# Fitting a nanobody to a HigA antidote protein

A tryptophan sits in a loop of our target, a bacterial HigA family addiction module antidote protein. It shares the site studied here with an acidic stretch of helix and the protein's N-terminal tail.

The target sequence: MLNPPHLGELIRESMDDVGWNVTETATRLGCERGTLSRLLNGKARISAKLALALEDIGWSTADHWMRLQASYELAQARRDRASAQRRAGAIHV

The starting nanobody: QLQLVESGGGLVQAGGSMRLSCAASREVGSDVVGWHRQAPGKQRELVAKIIRYVTIYADSVKGRFTISRDNTKNTVYLQMNSLKVEDTAVYYCAAHDFQTLERYWGQGTQVTVSS

Computed backbone of the complex, before any changes:
């Protein structure tokens, strides 16, 4: 499986598809605008609370969002580990 | 390059059902794949999309349409039930590769719902 996108990117594309700006989306999710903004910019992960809010507006189920979050985090951790190993090998005389 | 080929469109009576297929030329398991539609004189709008387990539907089709994926065939389906005249449109398959930021569109398939 190729690397999945950060979930904020998926949410941003979905907002664009339905014509919602950040303020409208935060209102519909029942969360603060700043909380949503951090997720959309890749500065936060999806919490279980936010996953339930996405489910409540009919965007999949909370279970699916949490599974996708876990897949993203694992893929990123593997990429970071591989990069650190290459840098350590390249630096060492 | 990703090529997308839609099939399954046609004429159907209101209240009927129809299944659209989108065949991709490569694996799209990490892509967002979905359906948009455009009725005459209207802007193209989201119908449904899927990535892995996550699905998102337009409000106008919730409960009537189901998007699904067959991972073994690189194919995404749209099951459309309880069709209404306002569902009449050209339906486009679309894919978005978030790693390259490239978007790909099929040629479209006409769905016409008669009363």

All structures and binding effects here come from computation, and none from experiment. Each mutant is made from the running best and compared with it. Mutations are always in the nanobody, and numbering is sequential along each chain rather than by an antibody scheme.

## 1. What does S30→I do beside the tail?

S30 in CDR1 rests against target L2 and hydrogen-bonds to its backbone.

Result: Computed binding goes down, so S30 stays. Isoleucine makes no lasting contact, and the missing hydroxyl probably explains the cost.

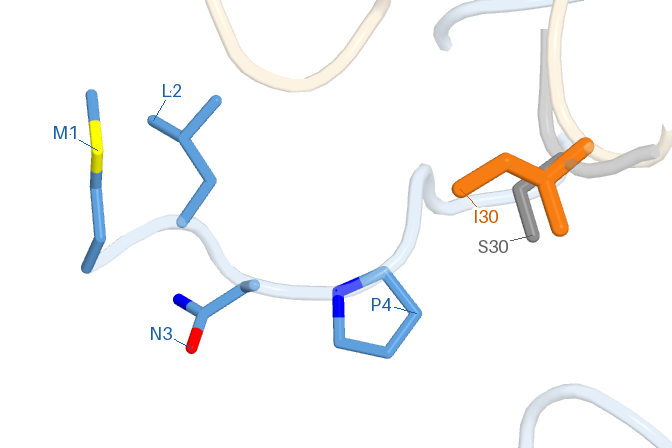
S30→I near target M1, L2, N3 and P4, with the old side chain gray, the new one orange and target residues blue. Throughout, dashed lines are the polar contacts of just the one model drawn; only those that persist from model to model count as bonds in the text.

## 2. How does K49→H fare at the acidic helix?

K49 in CDR2 forms salt bridges with target E13 and D17 and a hydrogen bond to S14.

Result: The mutation is predicted to be very harmful, and no reliable binding arrangement emerges. Histidine, shorter and mostly neutral, likely cannot sustain the salt bridges.

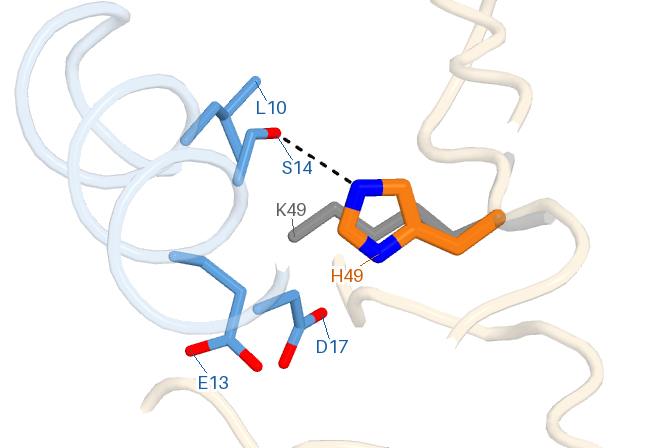
K49→H near target L10, E13, S14 and D17.

## 3. What about K49→D?

Aspartate replaces the same lysine, the partner of target E13, S14 and D17.

Result: Computed binding drops steeply, leaving the nanobody's placement uncertain. A negative charge would probably repel the target's acids. K49 stays.

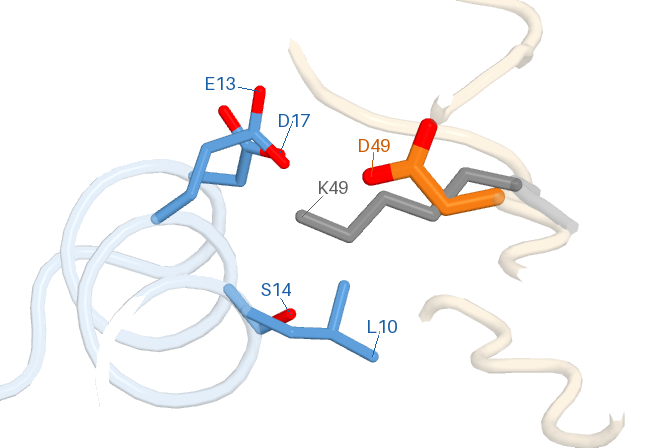
K49→D laid onto the earlier pose, with target L10, E13, S14 and D17.

## 4. What does V54→I change?

V54 in CDR2 nestles among target S60, H64, W65 and L68.

Result: Computed binding goes up, and this mutant becomes the running best. Isoleucine touches the same residues, and its extra carbon may fill the space more snugly. Elsewhere, nanobody Y53 gains a hydrogen bond to the backbone of target L68, while nanobody R52 loses contact with that leucine.

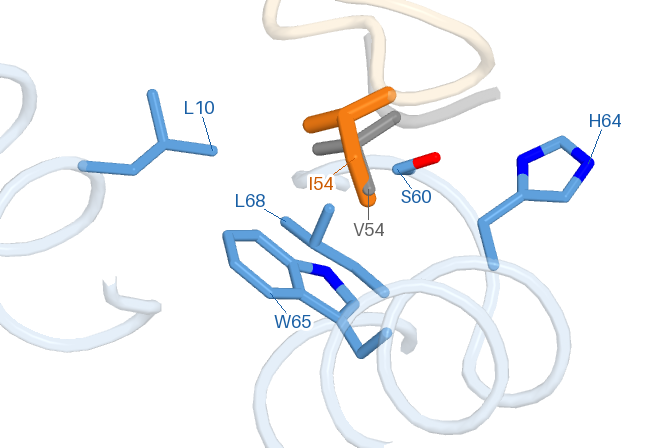
V54→I among target L10, S60, H64, W65 and L68.

## 5. How does I56→D suit the tryptophan?

I56 in CDR2 leans on target W59, the loop tryptophan.

Result: The change is computed to be strongly unfavorable. The nanobody adopts a different pose, in which aspartate has no stable partner. A short, charged side chain is probably a poor match for the aromatic ring.

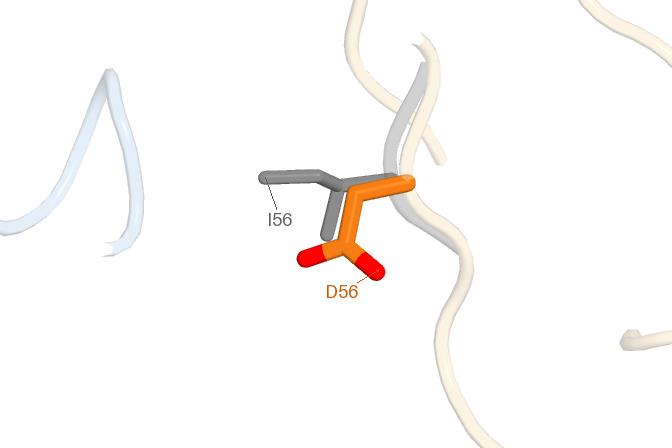
I56→D, with the old nanobody laid onto the new pose.

## 6. What follows from I54→F?

Phenylalanine replaces the isoleucine that touches target S60, H64, W65 and L68.

Result: Computed binding falls sharply, with no dependable model of the complex. The rigid ring may be too bulky for this space.

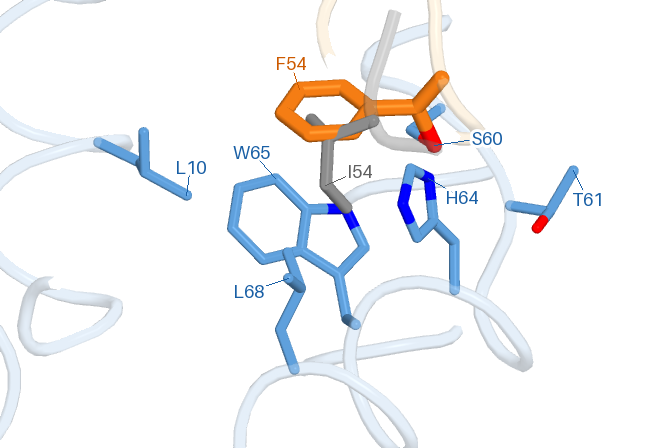
I54→F among target L10, S60, H64, W65 and L68.

## 7. Where does I56→K lead?

Lysine takes over from the isoleucine lying against target W59.

Result: The swap is predicted to be very harmful, and the nanobody finds no convincing position. A flexible chain with a charged tip likely cannot reproduce isoleucine's compact, nonpolar contact.

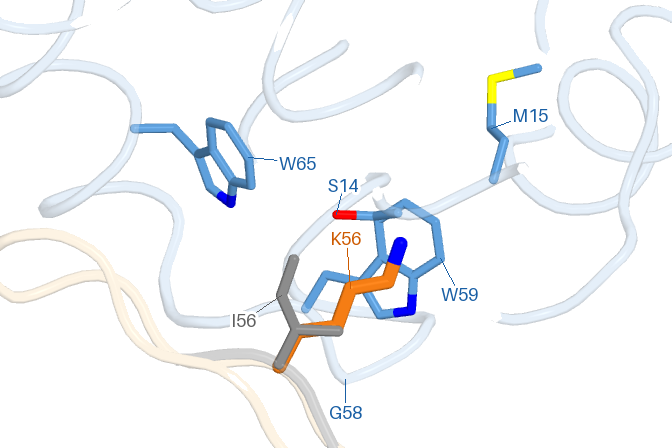
I56→K laid onto the earlier pose, with target S14, M15, G58, W59 and W65.

## 8. And I56→G?

Glycine removes the side chain that meets target W59.

Result: Computed binding goes far down, and the pose is unresolved. No charge is added this time, which suggests that the nonpolar contact itself matters, though a looser backbone could contribute.

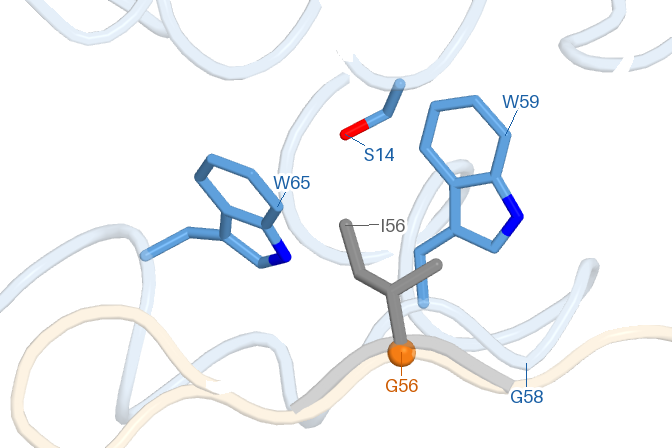
I56→G laid onto the earlier pose, with target S14, G58, W59 and W65.

## 9. What is the effect of I54→S?

Serine replaces the isoleucine surrounded by target S60, H64, W65 and L68.

Result: This is computed to be highly unfavorable, with no trustworthy pose. Serine is probably too small and polar for the pocket. I54 stays.

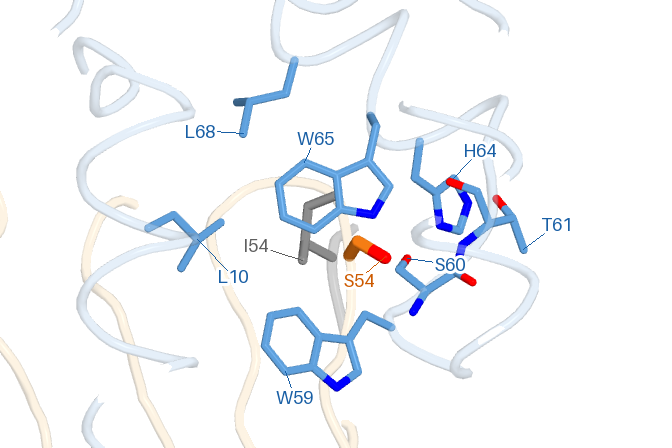
I54→S laid onto the earlier pose, with target residues including S60, H64, W65 and L68.

## 10. What happens with G29→M?

G29 in CDR1 has no regular contact with the target.

Result: Computed binding is about the same, and the running best keeps glycine. Methionine only grazes target L2, apparently too lightly to matter.

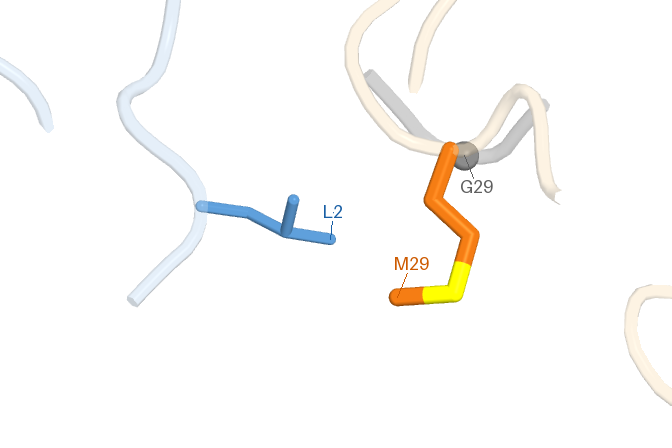
G29→M near target L2.

## 11. How does Y53→S play out?

Y53 in CDR2 lies along target H64, R67 and L68. Its backbone hydrogen-bonds to H64, and it also makes hydrogen bonds to the backbones of R67 and L68.

Result: Computed binding plunges, and no clear docking arrangement remains. Serine keeps a hydroxyl but likely lacks the ring's reach and surface.

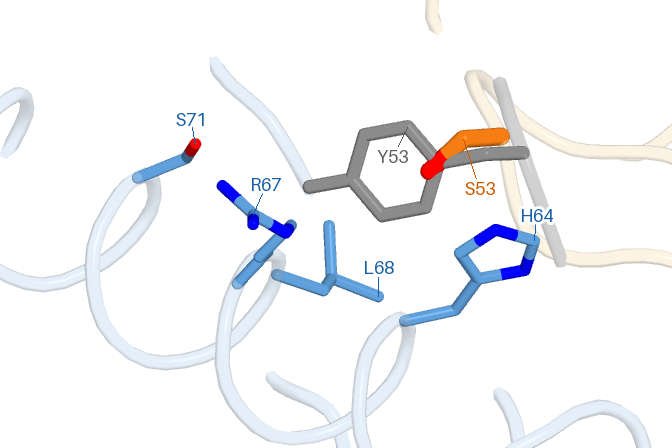
Y53→S near target H64, R67, L68 and S71.

## 12. What about Y53→N?

Asparagine now replaces the tyrosine that spans target H64, R67 and L68.

Result: The mutation is predicted to be very harmful, with the pose again in doubt. As with serine, the ability to hydrogen-bond seems insufficient without the long aromatic side chain. Y53 stays.

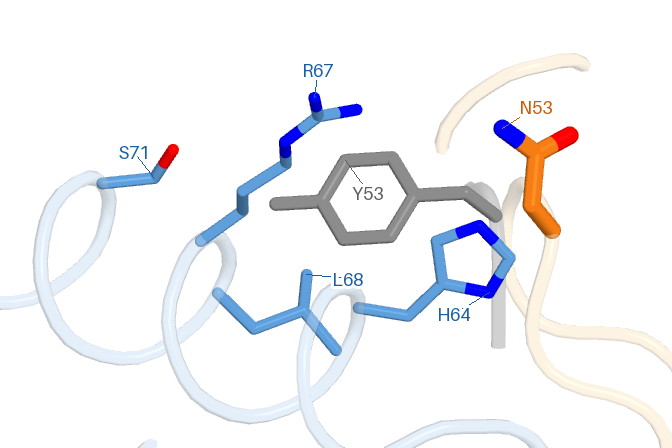
Y53→N near target H64, R67, L68 and S71.

## 13. What does V32→S do?

In the running best, V32 in CDR1 only brushes target L10 and E13.

Result: The change is computed to be favorable and joins I54 in the running best. Serine hydrogen-bonds to target E13, whose carboxylate probably prefers a hydroxyl to a methyl group as a neighbor.

Nanobody R52 also regains contact with target L68. Meanwhile, nanobody K49 and I51 ease away from target S14 and P5 respectively, and nanobody Y53 loses its bond to the backbone of target R67.

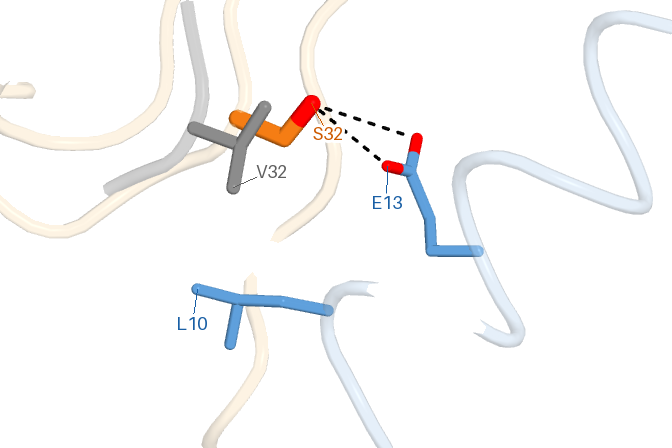
V32→S near target L10 and E13.

## 14. How does V28→I compare?

V28 in CDR1 makes no consistent contact with the target.

Result: The swap is predicted to be harmless but brings no clear gain, so V28 stays. Isoleucine also finds no partner, which suggests this position lies outside the interface.

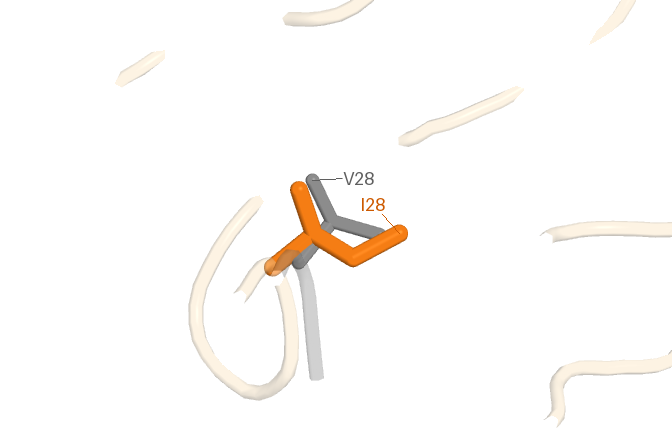
A close-up of V28→I.

## 15. What comes of I56→Y?

Tyrosine puts an aromatic ring where isoleucine meets target W59.

Result: Computed binding goes down heavily, without a credible pose. The ring may be too large or the wrong shape. I56 stays, apparently suiting this spot in both size and nonpolar character.

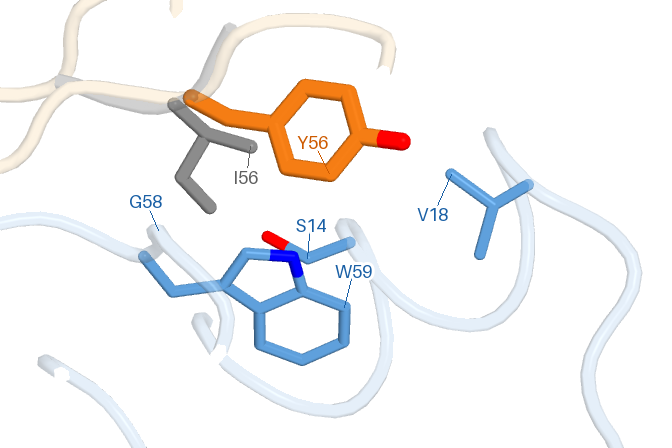
I56→Y near target S14, V18, G58 and W59.

## 16. What does I51→L change?

I51 in CDR2 sits against target L10. Leucine has the same atoms but branches farther from the backbone.

Result: The mutation is predicted to be helpful and enters the running best. Leucine reaches target P5 as well as L10, perhaps because its shape fits that nonpolar patch better.

Shifts along the tail may also contribute. Nanobody S30 and R52 gain hydrogen bonds to the backbones of target N3 and L2 respectively, and R52 trades contact with target L68 for P4.

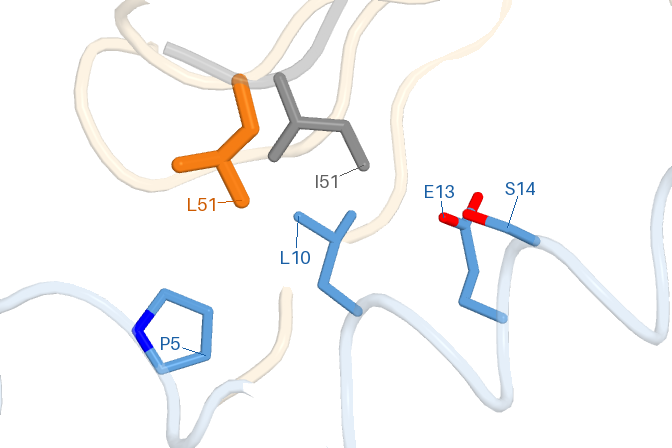
I51→L near target P5, L10, E13 and S14.

## What this target wants from a binder

The best design overall is V32→S/I51→L/V54→I. Its computed binding is far better than that of the start, and its interface is modelled with confidence.

Its sequence: QLQLVESGGGLVQAGGSMRLSCAASREVGSDSVGWHRQAPGKQRELVAKILRYITIYADSVKGRFTISRDNTKNTVYLQMNSLKVEDTAVYYCAAHDFQTLERYWGQGTQVTVSS

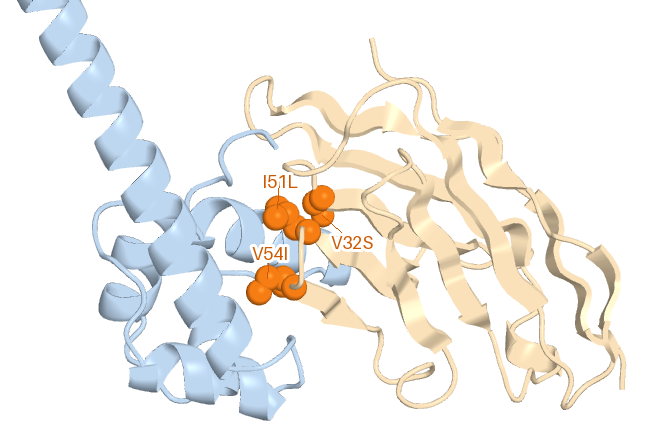
The final complex, with the target pale blue, the nanobody pale orange and side chains that differ from the start as orange spheres.

The predictions favor an interface carried mainly by CDR2, with medium-sized, branched, nonpolar side chains. Leucine at nanobody position 51 covers target P5 and L10. Isoleucine at 54 fits among target L10, S60, H64 and W65, and isoleucine at 56 meets target W59. Between these isoleucines, nanobody T55 pairs its backbone with that of target S60. Position 53 is best served by tyrosine, lying along target H64, R67 and L68.

At the acidic helix, the predictions favor positive charge and hydrogen-bond donors: lysine at nanobody position 49 for target E13 and D17, and serine at 32 for E13. Serine at 30 likewise suits the backbone of the target's tail. In CDR3, H96 and F98 touch target E13, and R103 forms salt bridges with E13 and D17, though no mutant tests their importance.

The nanobody changes to avoid, by these predictions, are isoleucine at 30, loss of the positive charge at 49, small polar residues at 53, a bulky ring or a small polar residue at 54, and a charge, glycine or tyrosine at 56. The larger side chains tried at 28 and 29 leave computed binding essentially unchanged.